Researcher: The target is a restriction endonuclease from Mesorhizobium.

Target sequence: MTREPEVWTDPERPDDFPEPSETIARLAEATRRFLVSEPDLLEIGVNERTLTHRLAVYIEPYFDQWHTDCEYNRLGEKVKNLPRPEEFTTSPDDTSAITIFPDIIVHRRRTHYNCAVVEVKKSGNSRGVDLDVAKLCGLTAGGDYEYTVGLHLIIDCKNAAVAEVVAYRGGEVDDDLSAFAKGLFVG

Starting minibinder: HPMTEAERRRYVERLVREFMARFGIKLSDEKIQRIISAVMKVVSDDPQEIYEITFWYVIYIHIYILLNQ

Predicted complex (target, then binder):
Amino acid sequence: MTREPEVWTDPERPDDFPEPSETIARLAEATRRFLVSEPDLLEIGVNERTLTHRLAVYIEPYFDQWHTDCEYNRLGEKVKNLPRPEEFTTSPDDTSAITIFPDIIVHRRRTHYNCAVVEVKKSGNSRGVDLDVAKLCGLTAGGDYEYTVGLHLIIDCKNAAVAEVVAYRGGEVDDDLSAFAKGLFVG
Amino acid sequence: HPMTEAERRRYVERLVREFMARFGIKLSDEKIQRIISAVMKVVSDDPQEIYEITFWYVIYIHIYILLNQ
Repeated sequence: MTREPEVWTDPERPDDFPEPSETIARLAEATRRFLVSEPDLLEIGVNERTLTHRLAVYIEPYFDQWHTDCEYNRLGEKVKNLPRPEEFTTSPDDTSAITIFPDIIVHRRRTHYNCAVVEVKKSGNSRGVDLDVAKLCGLTAGGDYEYTVGLHLIIDCKNAAVAEVVAYRGGEVDDDLSAFAKGLFVG
Repeated sequence: HPMTEAERRRYVERLVREFMARFGIKLSDEKIQRIISAVMKVVSDDPQEIYEITFWYVIYIHIYILLNQ
């Protein structure tokens, strides 16, 4: 099926556009290298933001035709001039500030080619888990132009290990990809 | 080719409705028109920017809806 010719013409699709399982395998190897290579950072127990940014450094070489970005905020300053989402919901608890920035994305900037999204948590941190899940579901939900796979990645800094990984595809947990990911990430 | 104001608004409306349909978001026509008008106030004539800003704003709304289910 052809794209609408006048809507927006993307550059040609990247030659290296991995299937979800290959994407997961690269992310697992990057994570393994990160955990082996950063014992000081893990022992110090740095905050999740630092952990995430350092992990992204290890992810980037596995996706050299892509951009790996942390806390990507395409709305930027325009968000000040946009109505808050609570205007479209009626929940009284919607008054809190919510950041929509994904922890790590692998994508081509200024295109609709979106490869992966990763949300990172430290083991034992339950704060914001529902928001992580909402981001993973939301960012993987949109069909051909959305992130093809998402990972919820739980890092046990004390043991330099992955405590848990859950894979998302099509806006929900994908049990088969999750089992595959667990085999690679959790030894 | 620069888009006219009317062309931009039609494009923004198409994107908003397309993304909402893809994500299963159901809002009143009044709310949809408010979303379209809001996007129109912040985007340039660049179709790529229009697409990206609209996408992330609808995603922002979608994530909020999912979080509050």

Modeller: The target–binder complexes are computer models, and every binding outcome is predicted from them rather than measured.

Researcher: The first round makes E49K in the binder's third helix. How does it fare?

Modeller: It is predicted to diminish binding sharply. Glu49 forms a salt bridge with target Lys78, and the variant has no reliable docked arrangement. Facing one lysine with another probably turns attraction into repulsion. The starting design remains the reference.

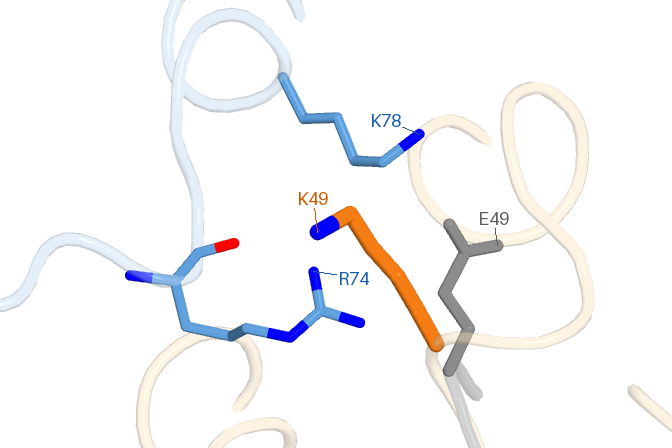
E49K overlaid on the reference pose near target Arg74 and Lys78, with the old side chain gray, the new one orange and target residues blue. Only one of the repeated predictions is pictured each time, with dashes for its possible hydrogen bonds; the discussion ignores those that don't recur across predictions.

Researcher: What about I63Y, further along that helix?

Modeller: It is inferior by the score. Ile63 rests against target Ala134 and Lys135, whereas the tyrosine variant cannot be placed with confidence. The larger ring may crowd that spot.

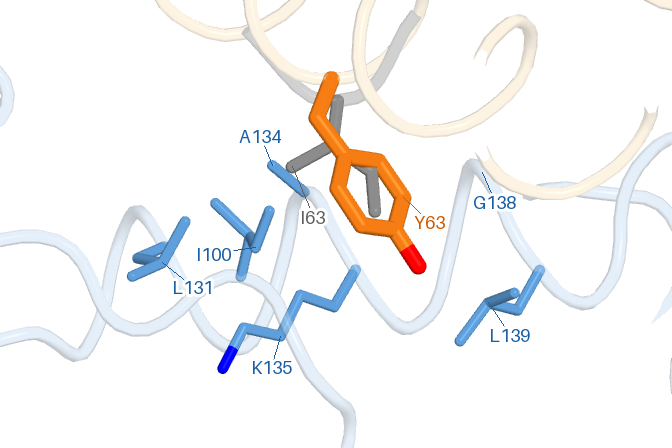
I63Y with target Leu131, Ala134, Lys135 and Leu139.

Researcher: And L66E, near the helix's end?

Modeller: Predicted binding drops steeply. Leu66 lies against target Cys137, and with glutamate the docking becomes uncertain. A charged group is probably costly to shield from water at this nonpolar contact.

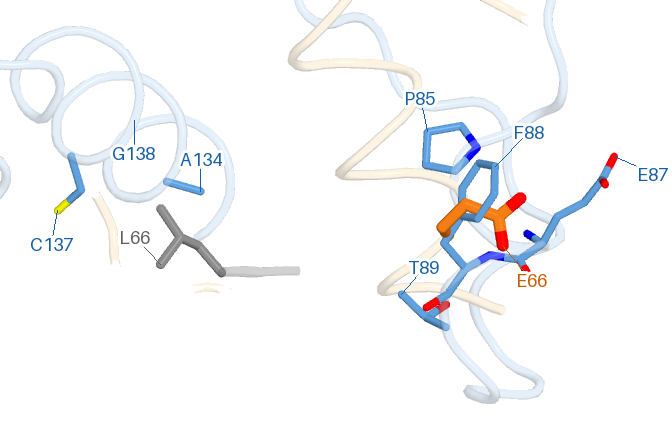
L66E overlaid on the reference pose, with target Ala134, Cys137 and Gly138.

Researcher: What does V39D do in the second helix?

Modeller: It is predicted to diminish binding. Valine and aspartate both merely graze target Leu82. Binder Glu49 gains packing against target Lys78, but binder Arg34 loses its salt bridge to target Glu87, and binder Val42 loses its backbone hydrogen bond to target Lys78 and its contact with target Asn81. Aspartate may unsettle the helix carrying them.

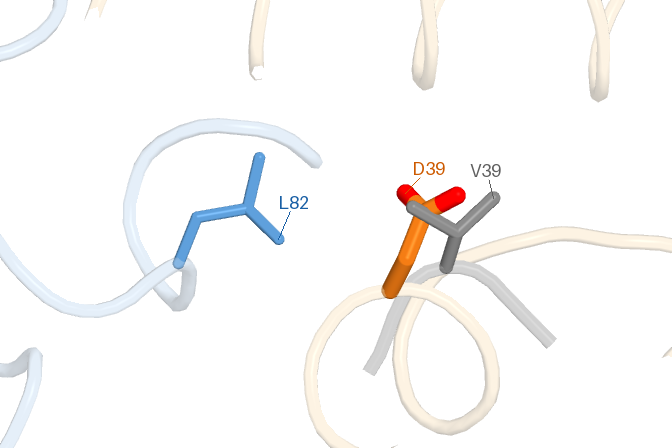
V39D with target Leu82.

Researcher: Next is D46A, in the loop before the third helix.

Modeller: That is far inferior by the score. Asp46 pairs with target Arg110, and the alanine variant finds no dependable fit. Losing that charge may matter, though an aspartate here could also stabilize the start of the helix.

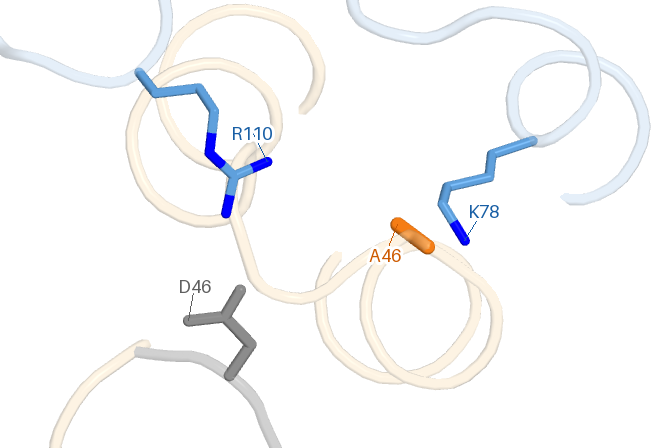
D46A overlaid on the reference pose, with target Lys78 and Arg110.

Researcher: Back at position 49, how does E49R compare?

Modeller: It is predicted to diminish binding greatly, again leaving the placement unresolved. Like lysine, arginine removes the acidic partner of target Lys78 and brings positive charge to a basic patch.

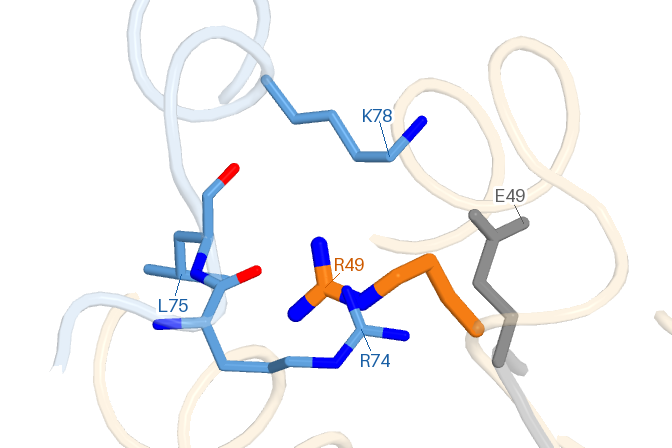
E49R overlaid on the reference pose, with target Arg74, Leu75 and Lys78.

Researcher: What happens with F55I, in the third helix?

Modeller: The score puts it well below the reference. Phe55 leans on target Glu146, and no trustworthy complex emerges with isoleucine. The shorter, branched side chain may not reach that surface.

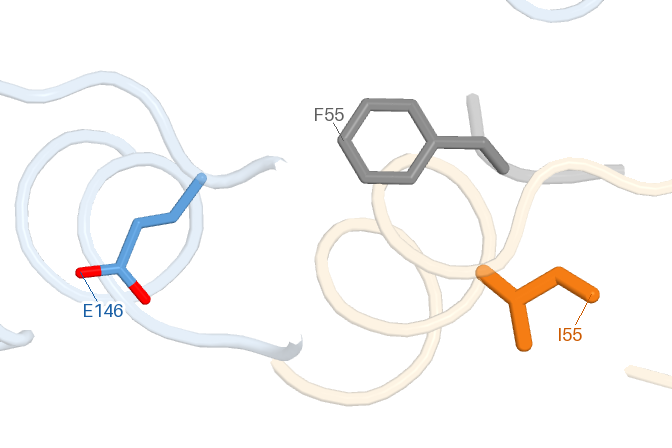
F55I with target Glu146.

Researcher: And F55D?

Modeller: It too is far inferior by the score, with uncertain docking. Aspartate is short and would bring negative charge toward target Glu146, so both reach and repulsion could contribute.

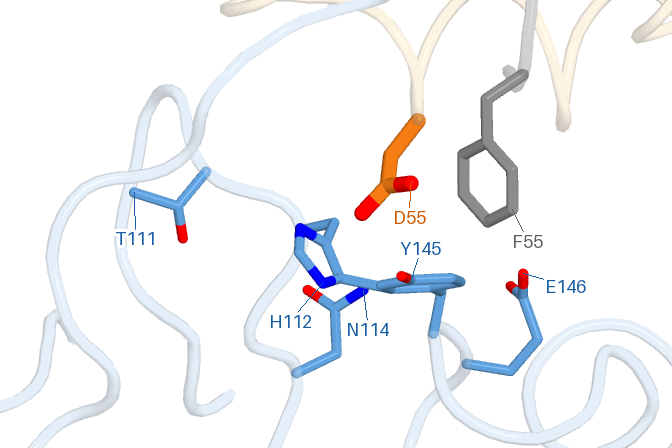
F55D overlaid on the reference pose, with target His112, Tyr145 and Glu146.

Researcher: How about P47T, where the third helix begins?

Modeller: A large loss of binding is predicted, and the model cannot settle on a placement. Pro47 only brushes target Val7, so contacts explain little. Proline's rigidity may help shape the turn into the helix.

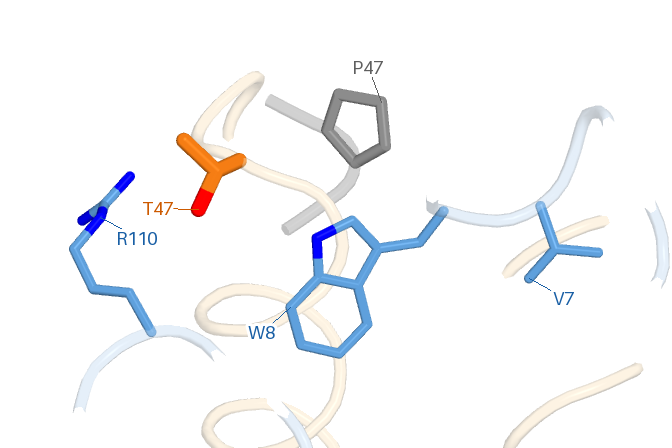
P47T overlaid on the reference pose, with target Val7, Trp8 and Arg110.

Researcher: What does E49I give?

Modeller: It is heavily inferior by the score and has no convincing fit. Isoleucine is neutral, so repulsion cannot explain all the losses here. What the replacements share is removal of the acid facing target Lys78.

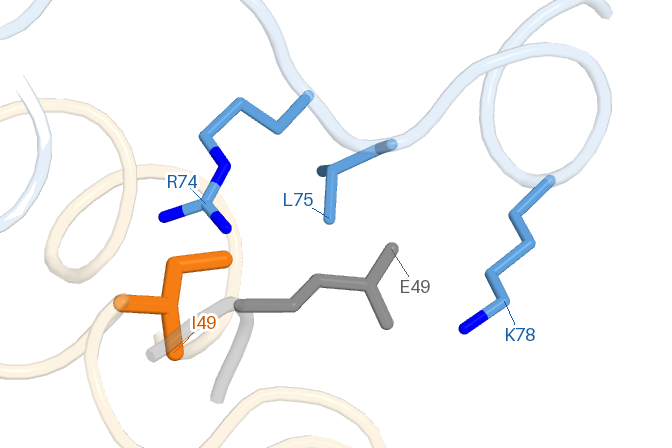
E49I with target Arg74, Leu75 and Lys78.

Researcher: Now I61L, also in the third helix?

Modeller: Predicted binding is essentially unchanged. Leucine keeps isoleucine's contact with target Phe88 and adds target Pro85, while binder Met3 picks up target Val7. Either nonpolar shape seems acceptable, and the reference keeps Ile61.

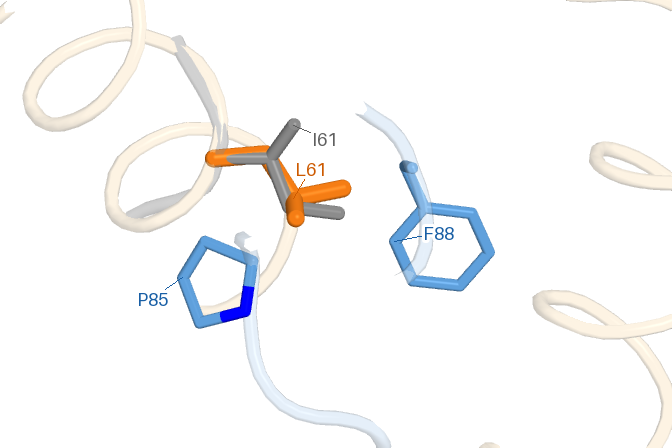
I61L with target Pro85 and Phe88.

Researcher: And Y51D, earlier in that helix?

Modeller: It is predicted to diminish binding severely. Tyr51 nestles against target Trp8 and His112, while the aspartate variant docks unreliably. A small charged group probably cannot replace a broad ring against those aromatic residues.

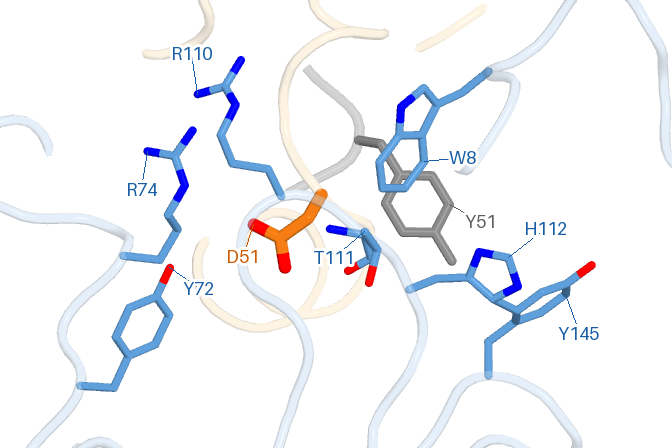
Y51D overlaid on the reference pose, with target Trp8, Arg110 and His112.

Researcher: How does K31F fare in the second helix?

Modeller: It is about level by the score and is not kept. Both side chains touch target Phe88. Some packing appears elsewhere, but the salt bridges from binder Arg34 to target Glu87 and binder Asp46 to target Arg110 disappear. Gains may offset losses, and neither bridge looks indispensable.

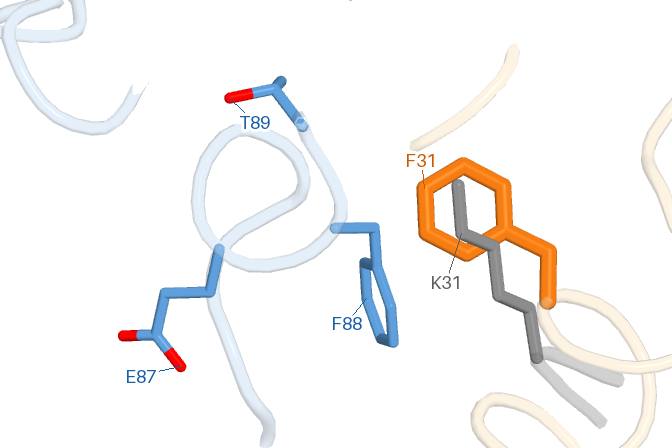
K31F with target Glu87, Phe88 and Thr89.

Researcher: What about F23R, in the first helix?

Modeller: It is predicted to boost binding strongly and becomes the reference. Phe23 simply rests on target Glu146. Arginine forms a salt bridge with it, hydrogen bonds to the backbone of target Gly138 and touches target Ala141. Binder Phe55 also gains target Leu139 and Tyr147, though binder Leu66 leaves target Cys137. A long, positive hydrogen bond donor apparently suits this acidic spot.

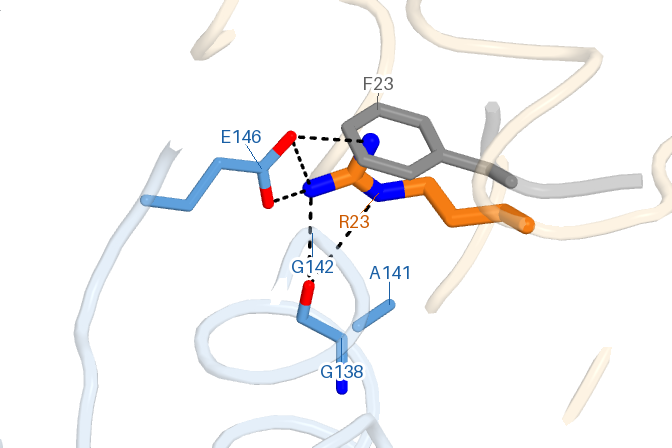
F23R with target Gly138, Ala141, Gly142 and Glu146.

Researcher: With Arg23 in place, what does Y60Q do in the third helix?

Modeller: It is far inferior by the score. Tyr60 sits against target Pro85 and Ile100, and with glutamine the complex is poorly defined. That hydrophobic surface probably needs more cover than a slim, polar side chain offers.

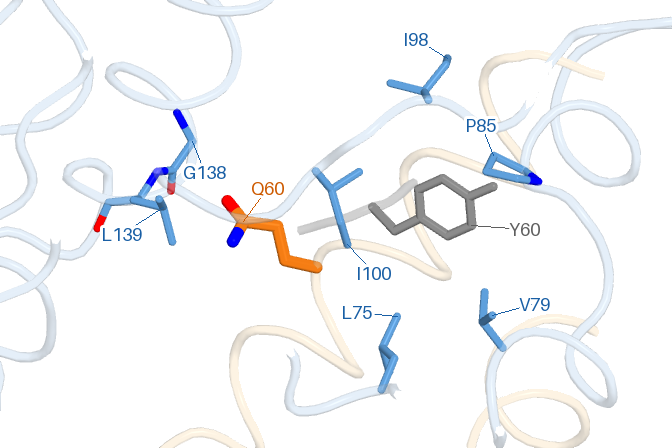
Y60Q overlaid on the reference pose, with target Leu75, Pro85 and Ile100.

Researcher: And F55R on the same reference?

Modeller: A large boost in binding is predicted, so the reference now carries Arg23 and Arg55. Arginine gives up phenylalanine's contacts with target Leu139 and Tyr147, but stays against target Glu146 and adds a salt bridge to it. Binder Arg22 loses its own bridge to that glutamate, while binder Leu66 regains target Cys137. Reach plus positive charge could explain the contrast with isoleucine and aspartate, although those appear only alongside binder Phe23.

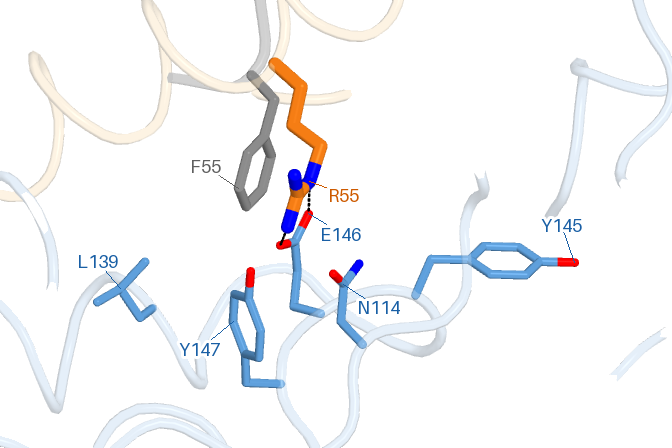
F55R with target Leu139, Glu146 and Tyr147.

Researcher: What comes of Q48E, near the start of the third helix?

Modeller: The score shows no real difference, so Gln48 stays. Both residues contact target Trp8 and Arg110. Glutamate trades a hydrogen bond to the Arg110 backbone for salt bridges with target Arg74 and Arg110, but binder Glu52 loses its bridge to that same Arg74. The new acid may largely take over an existing role.

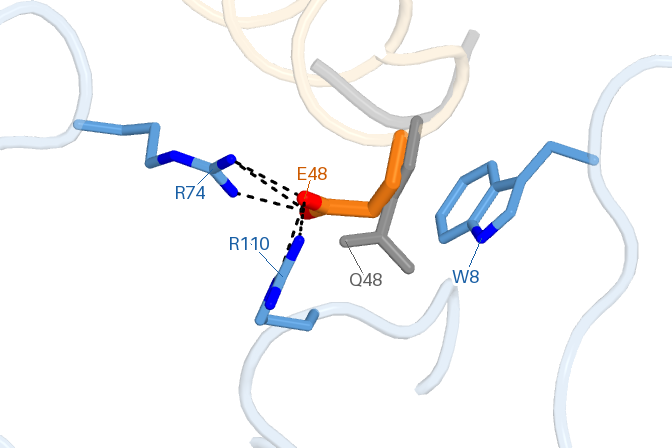
Q48E with target Trp8, Arg74 and Arg110.

Researcher: Which design is best overall?

Modeller: The one carrying F23R and F55R. It is far superior to the start by the score, and its interface is modelled with confidence.

Final sequence: HPMTEAERRRYVERLVREFMARRGIKLSDEKIQRIISAVMKVVSDDPQEIYEITRWYVIYIHIYILLNQ

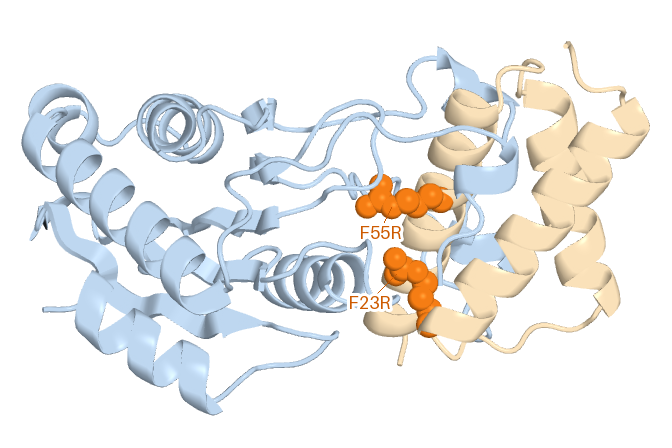
The whole final complex, with the target pale blue, the binder pale orange and the side chains changed by F23R and F55R as orange spheres.

Researcher: What does this target want from a binder?

Modeller: The predictions favor long, positive side chains at binder positions 23 and 55, both pairing with target Glu146. The basic patch of target Arg74, Lys78 and Arg110 suits acids: binder Glu52 bridges to Arg74, and binder Asp46 and Glu49 are worth keeping, although their salt bridges are absent from the final model.

The third helix supplies most of the packing. The predictions favor binder Tyr51 against target Trp8 and His112, binder Tyr60 against target Ile100, and aliphatic residues at binder positions 63 and 66 around target Ala134. Binder Trp56 also lies against target Tyr72, Leu75 and Leu139, though no mutation tests it. Binder positions 31, 48 and 61 tolerate the replacements tried.

The changes to avoid in the binder are positive or nonpolar replacements for Glu49, short side chains at 55, acids at 39, 51 or 66, a bulky ring at 63, glutamine at 60, and loss of Asp46 or Pro47 where the third helix begins.